# Exploring a minibinder for a DUF6265 protein

The target is a DUF6265 domain-containing protein from Hyphomonadaceae.

Target sequence: MKLSITTFTLLAGLSLSACGSAPAPQQTLADDLDWLIGCWATEQGTVEDWSSSDMNTLLGEGRSPRSDGTVFTEYLTISRNKDELYYLAAPTGTEPIMFTASERGAGMAVFENPDHDYPQRISYQRNGDTLSATISLMAGERSNQWIFAPCAD

Starting binder sequence: SLLEEAIKLILKFMLEDLSPEEQQKIIKKLEEIAKKAKGKMKKIIEMYIEYLKSIAEAEAKRRKQ

Modelled complex:
């Protein structure tokens, strides 16, 4: 909670002095989400590797070692479309799923799909040199979390 | 890039209320992009093509009920 009831209704239109100049170029998505870019690993060997694909697209690859010696792979995409962000997950062997961004901030982003069985919510947060990923239901129930550090060279 | 073009089409299919004809046009365009793509990019696009086809088929069945 809660509602802030205050105070300032200030004029966003205040900066009206643009002398007919062209709009500023849009930043790349990698610039906006620079805190996510890189290779990330847990102590257990789970890896997420995030890179820029182009101006509006990040490509991620998740890899999880299995006890039988195989590696489970999931292809991830964050895409900007009409100023909205979408998280697309394509696990090998199962159907892809789409989540829509519901929150963004410095070093954090949350993606949601309330119609999915589980997870319904995927949250990333950067804290210094660590990256956390948390999945859950919409209100944070049944949460599972991974704490990643930069991949070893 | 091929992947960005594919993602735009995938998002259009999933977010917009499209006719069956429009859905098939998107699937055909994605198939052409997949022919040009290599490696992981090709795999990703093909996984989405299969998924979008399943959505279109399920919607077609609902329209006949």
């Amino acid at each position: 909670m809660k509602l802030s009831i205050t105070t300032f209704t200030l004029l966003a239109g205040l900066s009206l002095s643009a002398c007919g100049s062209a709009p500023a170029p849009q930043q790349t998505l990698a610039d906006d989400l620079d805190w996510l870019i890189g290779c990330w690993a847990t102590e257990q060997g789970t890896v997420e590797d995030w890179s820029s694909s182009d101006m509006n697209t990040l490509l991620g690859e998740g890899r999880s070692p299995r006890s039988d010696g195989t590696v489970f792979t999931e292809y991830l995409t964050i895409s900007r479309n009409k100023d909205e962000l979408y998280y697309l997950a394509a696990p090998t062997g199962t159907e892809p799923i789409m989540f829509t961004a519901s929150e963004r901030g410095a070093g954090m982003a949350v993606f949601e799909n309330p119609d999915h069985d589980y997870p319904q919510r995927i949250s990333y947060q950067r804290n210094g040199d660590t990256l956390s990923a948390t999945i859950s239901l919409m209100a944070g129930e049944r949460s599972n979390q991974w704490i990643f550090a930069p991949c070893a060279d | 890039s091929l992947l960005e073009e594919a993602i735009k089409l995938i998002l259009k299919f999933m977010l917009e209320d499209l006719s069956p004809e429009e859905q098939q046009k998107i699937i055909k365009k994605l198939e052409e992009i997949a022919k040009k793509a290599k490696g992981k990019m090709k795999k990703i696009i093909e996984m989405y093509i299969e998924y979008l086809k399943s959505i279109a088929e399920a919607e077609a069945k609902r329209r006949k009920q």

All structures and changes in binding described here are computed predictions, not measurements.

## Round 1: I7S

What happens when Ile7, in the binder's first helix, becomes serine? The modelled interaction gets weaker. Ile7 rests against the target's Thr77 and Leu88, both on strands. With serine, the binder cannot be placed reliably, so its new contacts are unknown. A small polar side chain probably cannot replace isoleucine's nonpolar bulk.

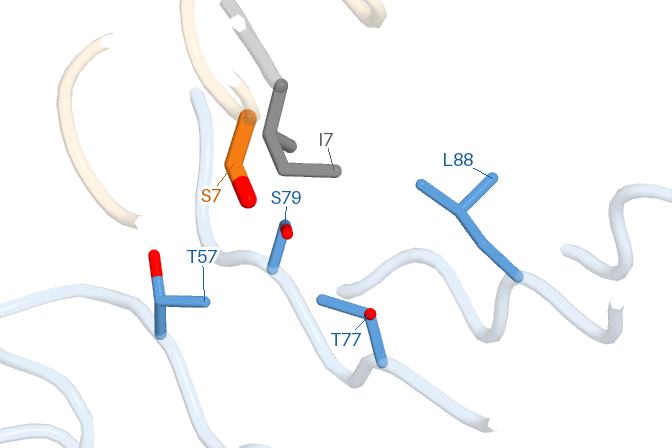
I7S near the target's Thr77 and Leu88, with the old side chain in gray, the new one in orange and target residues in blue. Throughout, dashed lines are the polar contacts of just the one model drawn; the text counts only contacts that most of the models share.

## Round 2: L11T

How does threonine fare in place of the binder's Leu11, one turn further along? Predicted binding weakens. Leucine lies against the target's Asn81, Tyr86 and Leu88, while the threonine variant yields no dependable arrangement. Threonine is shorter, more polar and less suited to a helix, and any of these could matter.

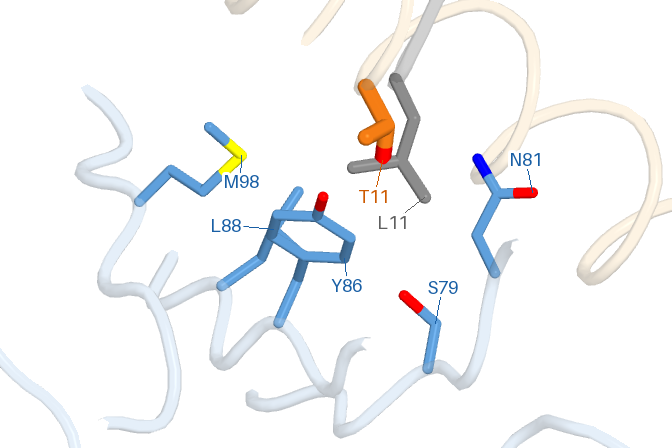
L11T beside the target's Asn81, Tyr86 and Leu88.

## Round 3: M47Q

What does glutamine do at Met47, in the binder's third helix? It weakens the modelled interaction. Methionine touches the target's Tyr75 and Ala90, whereas glutamine forms a hydrogen bond to the target's loop residue Thr92. The binder's Tyr51 also picks up the target's Thr94. These gains apparently do not repay the lost nonpolar contact.

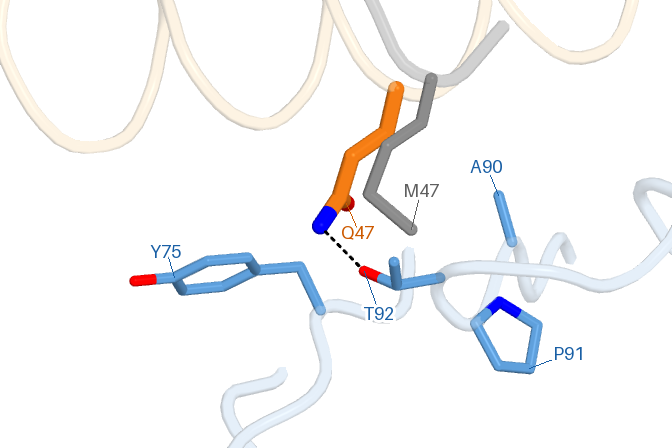
M47Q with the target's Tyr75, Ala90 and Thr92.

## Round 4: E4K

What follows from reversing the charge of Glu4 in the binder's first helix? The modelled interaction becomes weaker. Glu4 hydrogen-bonds to the target's Asn56 and sits against its Asp54, despite their shared negative charge. Lysine might seem a natural partner for aspartate, yet it leaves the binder's position uncertain. Charge pairing alone is a poor guide here.

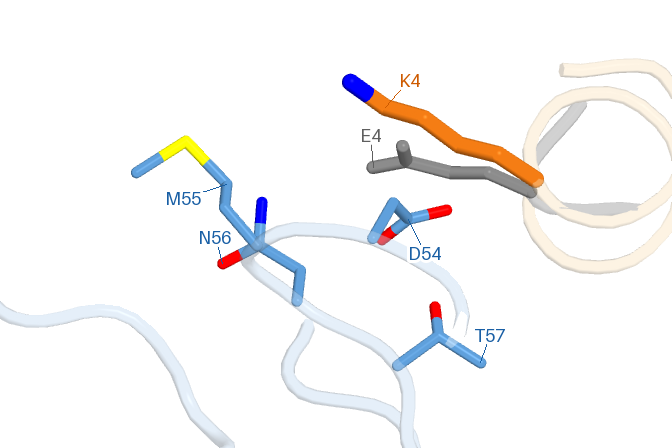
E4K near the target's Asp54 and Asn56.

## Round 5: M47F

How does an aromatic ring fare at the binder's Met47? Binding is predicted to weaken. Phenylalanine keeps the contact with the target's Ala90 and reaches its Pro96, but gives up its Tyr75. Glutamine also loses that tyrosine, which suggests that methionine's flexible, nonpolar chain is valuable for reaching it.

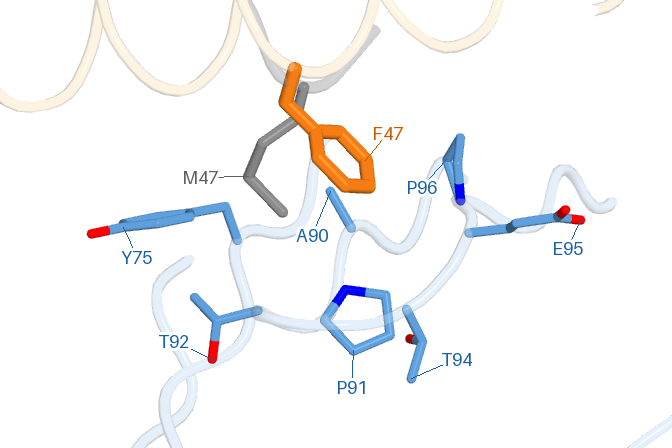
M47F among the target's Tyr75, Ala90 and Pro96.

## Round 6: E4P/L15Q

What if the binder's first helix takes proline at position 4 and glutamine at 15? The modelled interaction weakens, and no trustworthy pose emerges. Proline cannot reproduce Glu4's side-chain hydrogen bond to the target's Asn56. Glutamine puts a polar group where Leu15 meets the target's Tyr86 and Met98. Either mutation could be responsible.

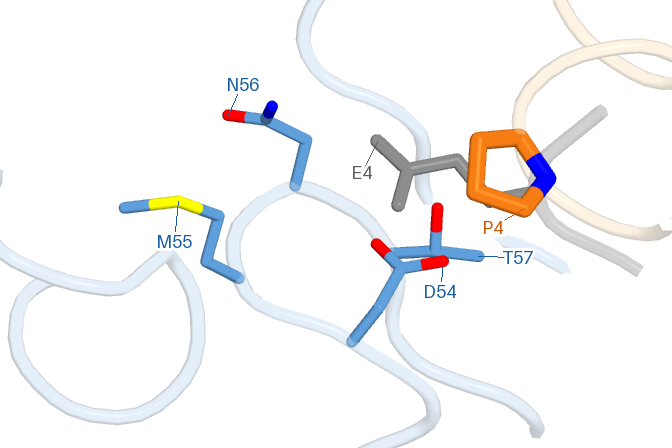
E4P near the target's Asp54 and Asn56.

## Round 7: I7F/L15Q

How does the binder respond to phenylalanine at position 7 with glutamine at 15? The result is a weaker modelled interaction, with the binder's placement in doubt. A ring may not fit where Ile7 meets the target's Thr77 and Leu88, but its effect cannot be separated from that of losing the binder's Leu15.

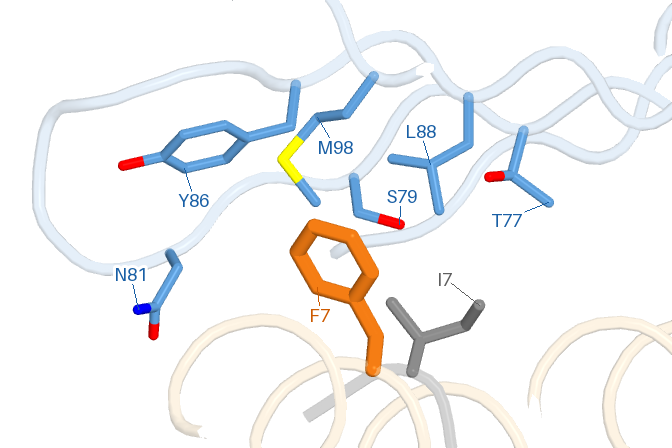
I7F with the target's Thr77, Tyr86 and Leu88.

## Round 8: E4Y/Y48T

What comes of changing the binder's Glu4 to tyrosine and its Tyr48 to threonine? The modelled interaction gets much weaker. The mutations alter two helices at once: Glu4 bonds to the target's Asn56, and Tyr48 lies against its Ala90 and Pro96. Without a credible structure for the variant, the loss cannot be traced to either site.

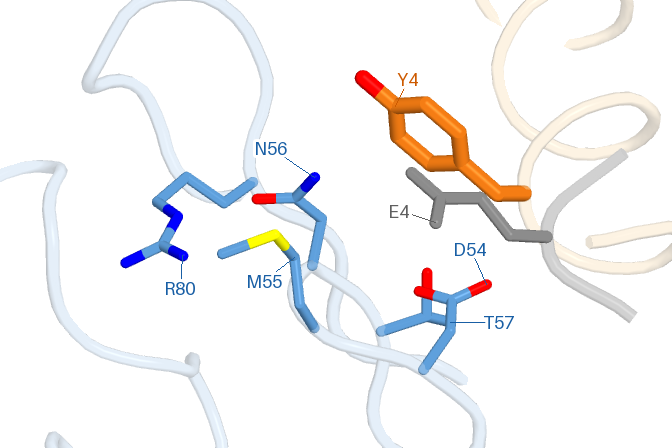
E4Y near the target's Asp54, Asn56 and Arg80.

## Round 9: L15M

What is the effect of swapping the binder's Leu15 for methionine? Predicted binding is weaker, and the pose is uncertain. Both side chains are nonpolar, so hydrophobicity alone seems insufficient. Leucine's branched shape may suit the target's Tyr86 and Met98 better than a more flexible, unbranched chain.

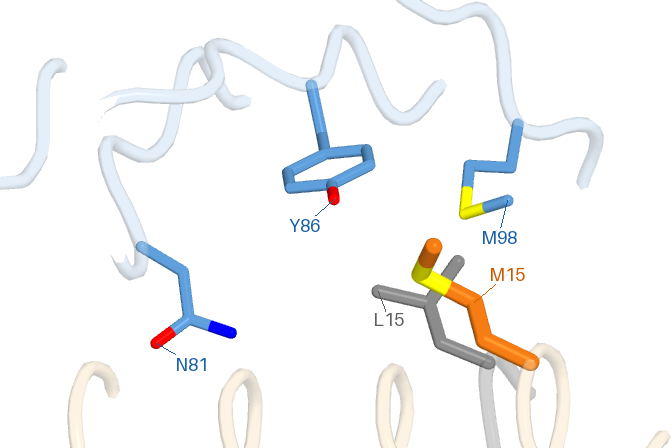
L15M beside the target's Tyr86 and Met98.

## Round 10: Y51M

How does methionine perform in place of Tyr51 in the binder's third helix? The modelled interaction loses strength. Tyrosine lies against the target's Glu95 and Pro96; methionine keeps both and adds the target's Ala90 and Thr94. The binder's Ile55 also reaches that proline, while its Met47 loses the target's Ala90. Wider contact does not help, perhaps because a flat ring suits proline better or because Met47 is disturbed.

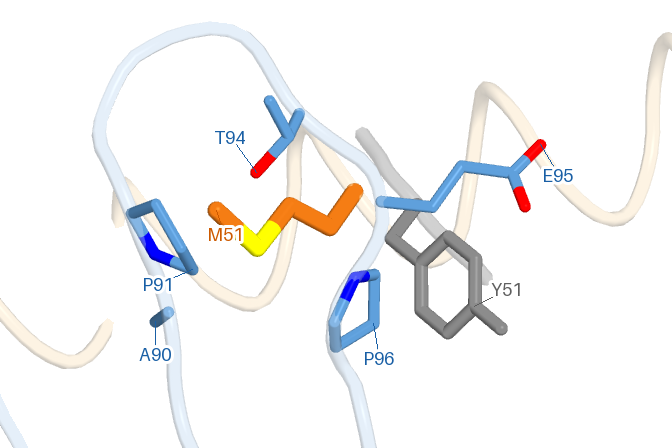
Y51M with the target's Ala90, Thr94, Glu95 and Pro96.

## Round 11: L3V

What happens when Leu3, early in the binder's first helix, shrinks to valine? The modelled interaction gets stronger. Leucine leans on the target's Leu59, whereas valine only grazes its Ser53, Asp54 and Thr57. Elsewhere, the binder's Glu4 gains a backbone hydrogen bond with the target's Asp54, and the binder's Met47 reaches the target's Thr92. The smaller side chain may let the binder settle more favorably. L3V is carried forward.

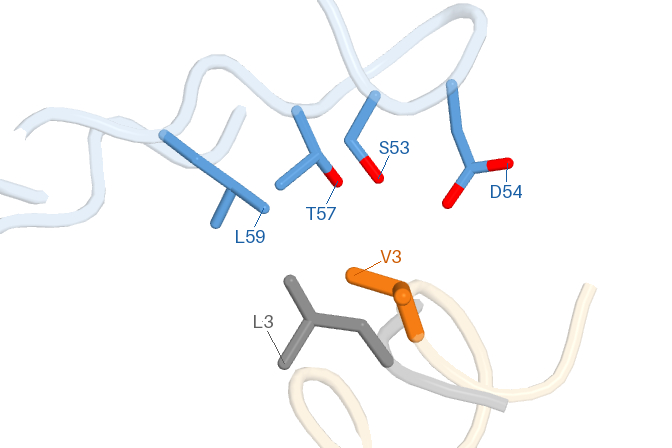
L3V among the target's Ser53, Asp54, Thr57 and Leu59.

## Round 12: L11F/Y48F

What do phenylalanines at binder positions 11 and 48 do? Modelled binding becomes far weaker than in the best design so far, with no reliable pose. One mutation enlarges Leu11 beside the target's Asn81, Tyr86 and Leu88. The other removes the hydroxyl from Tyr48, which now touches the target's Leu88, Ala90 and Pro96. Crowding at position 11 is plausible, but neither mutation is tested alone.

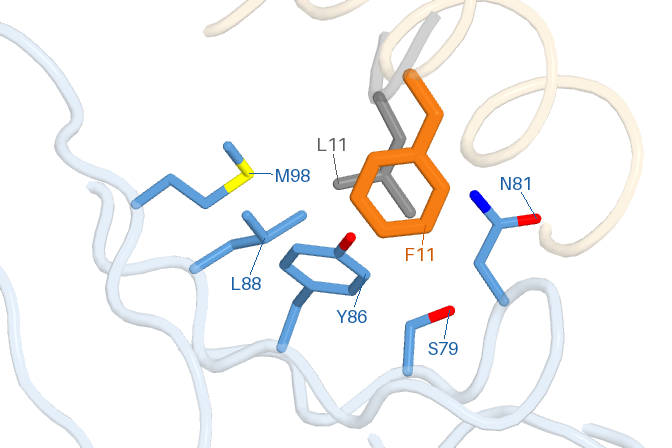
L11F beside the target's Asn81, Tyr86 and Leu88.

## Round 13: A37S/Y48H

How does the binder fare with serine at loop position 37 and histidine at 48? Its modelled interaction strengthens. Neither alanine nor serine at 37 has lasting contact with the target. Histidine keeps Tyr48's contact with the target's Pro96 but lets go of its Leu88 and Ala90. A smaller ring may be enough here, although the contacts do not explain the gain and either mutation could contribute. Both are kept.

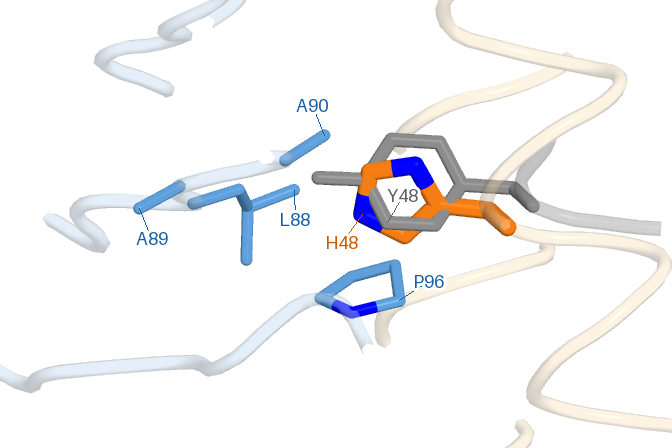
Y48H with the target's Leu88, Ala90 and Pro96.

## Round 14: L15Q/K38E

What results from glutamine at binder position 15 and glutamate at loop position 38? The modelled interaction is weaker than that of the best design so far. Gln15 still touches the target's Tyr86 and Met98 and adds a hydrogen bond to the tyrosine, but the binder's Met14 loses its contact with that methionine. Position 38 has no persistent target contact in either form. Poorer nonpolar packing is a possible cause, though the charge reversal may also matter.

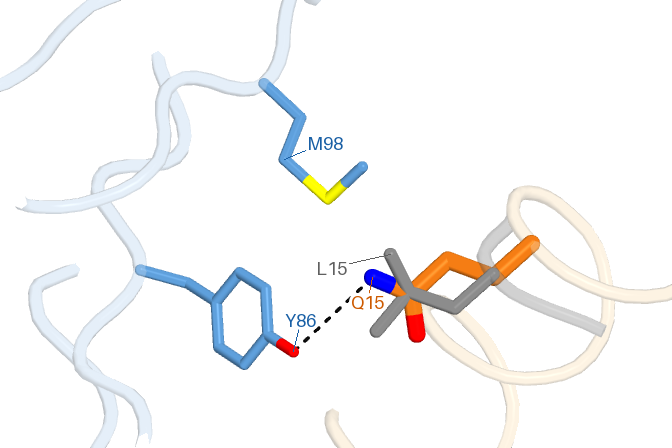
L15Q beside the target's Tyr86 and Met98.

## Round 15: S1N/M14F

What if the binder's Ser1 becomes asparagine and its Met14 becomes phenylalanine? Predicted binding weakens sharply. Ser1 touches and hydrogen-bonds to the target's Asp54, while asparagine merely brushes it. Phe14 meets the target's Met98, just as methionine does. The lost hydrogen bond is the clearest difference, but the new ring could share the blame.

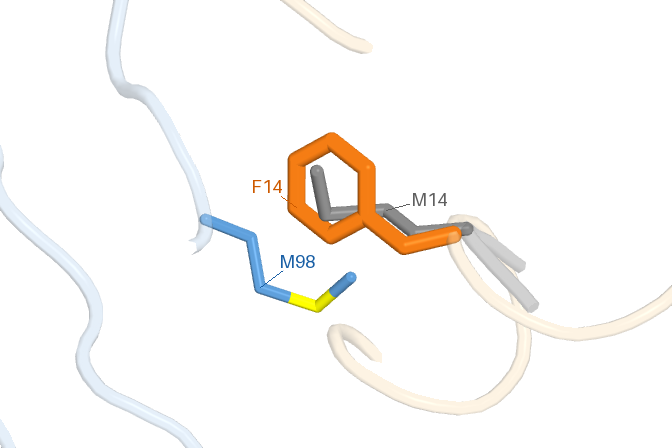
M14F next to the target's Met98.

## Round 16: I10E

How does glutamate fare at Ile10 in the binder's first helix? The modelled interaction gets much weaker, and the binder's position becomes unclear. Ile10 makes only glancing contact with the target's Leu88, which hardly explains so large a loss. A charge may be costly near that nonpolar surface, or isoleucine may support the binder's own fold.

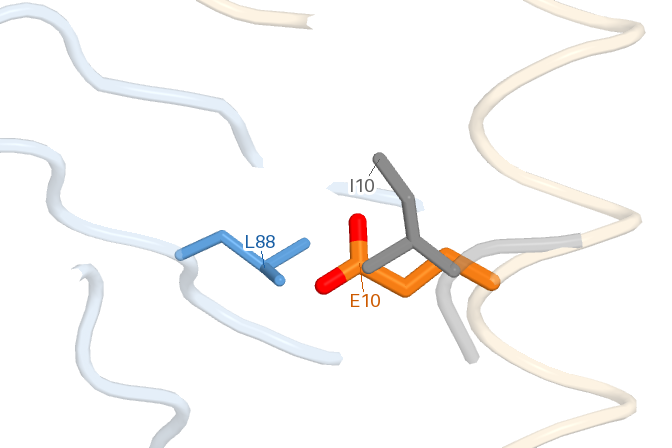
I10E near the target's Leu88.

## Round 17: E4Q

What does neutralizing the binder's Glu4 to glutamine do? It makes the modelled interaction weaker. The like-charge pairing with the target's Asp54 disappears, along with the contact there. Glutamine hydrogen-bonds to the target's Thr57 and Ser79 and to the backbone of its Asn56 and Arg80. Further along, the binder's Met14 loses the target's Met98. The new bonds may draw the helix into a less favorable position.

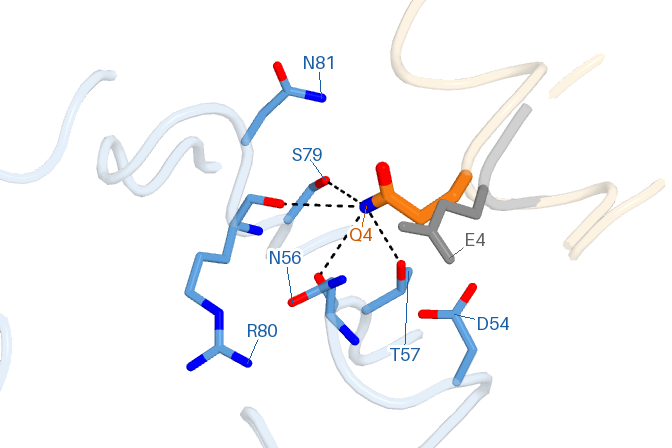
E4Q with the target's Asp54, Asn56, Thr57, Ser79 and Arg80.

## Round 18: I45V/A58E

What comes of valine at position 45 and glutamate at 58, both in the binder's third helix? The modelled interaction becomes stronger. Neither position holds a contact with the target before or after, but the binder's Val3 now rests against the target's Thr57. The benefit may be indirect, through the binder's shape or charge; the contacts do not reveal which mutation matters. Both are carried forward.

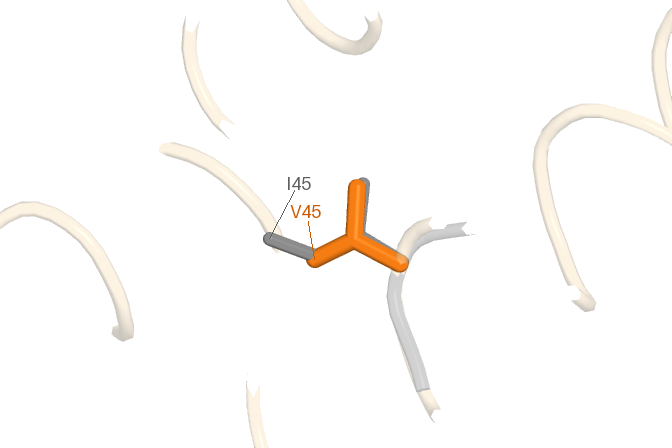
I45V, with no target residue close enough to be drawn.

## Round 19: E4Q/L15Q

How do glutamines at binder positions 4 and 15 behave together? The modelled interaction is much weaker than in the best design so far. Gln4 bonds to the target's Thr57, Ser79 and Asn56 backbone, but loses Glu4's backbone hydrogen bond with the target's Asp54. Gln15 only skims the target's Tyr86 and Met98.

The binder's Ile7 also trades the target's Leu88 for Ser79, and its Lys40 trades the target's Tyr75 for Leu59. This suggests that the whole binder shifts, although each mutation's share is unknown.

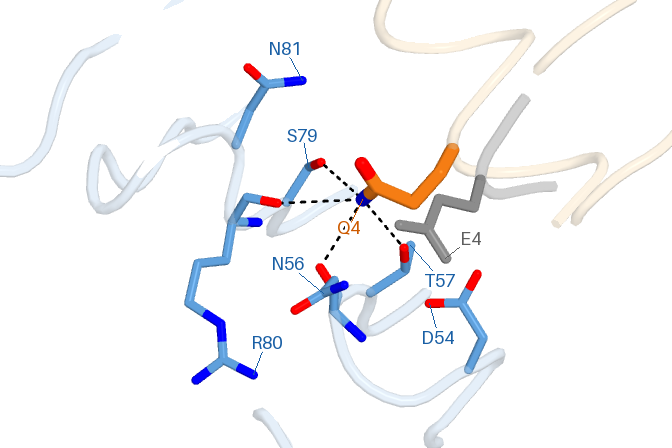
E4Q near the target's Asp54, Asn56, Thr57 and Ser79.

## The resulting design: L3V/A37S/I45V/Y48H/A58E

The best design overall comes from round 18. Its modelled interaction is much stronger than that of the starting binder, and its interface is predicted with confidence.

Final binder sequence: SLVEEAIKLILKFMLEDLSPEEQQKIIKKLEEIAKKSKGKMKKIVEMHIEYLKSIAEEEAKRRKQ

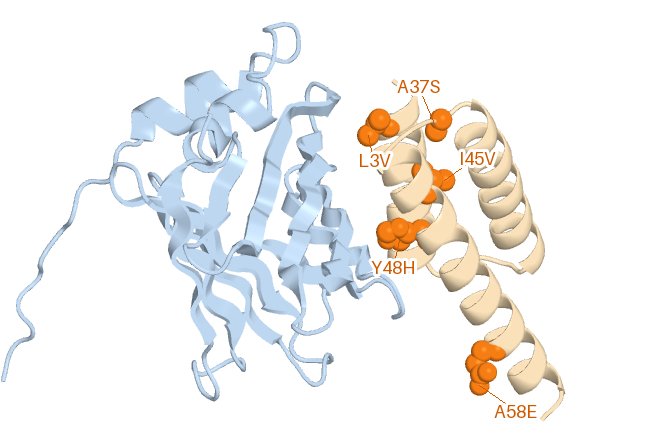
The final complex, with the target in pale blue, the binder in pale orange and side chains that differ from the start as orange spheres.

## What this target wants from a binder

The predictions favor a nonpolar face on the binder's first helix. Ile7 meets the target's Thr77 and Leu88, Leu11 its Asn81 and Tyr86, Met14 its Met98, and Leu15 its Tyr86 and Met98. Shape seems to matter, since even methionine at 15 weakens predicted binding. Ile10 is best kept too, despite its marginal contact.

At the binder's N-terminus, the predictions favor a small hydrogen-bonding Ser1 at the target's Asp54, a compact Val3 at its Thr57, and Glu4 bonded to its Asp54 and Asn56. Glutamate outperforms both lysine and glutamine despite the nearby negative charge.

On the binder's third helix, Lys40, Lys43, Ile44 and Met47 gather around the target's Tyr75, with the flexible Met47 also reaching its Ala90 and Pro91. The binder's His48 and Tyr51 present rings to the target's Pro96. His48, like Ser37, Val45 and Glu58, has support only as part of a pair of mutations.

The predictions argue against polar residues on the first helix's nonpolar face, and against glutamine or phenylalanine at binder position 47. Aromatic replacements at 7, 11 and 14 also call for caution, though each is tested only alongside another mutation. Above all, the predictions favor preserving the existing fit over adding hydrogen bonds or contacts at its expense.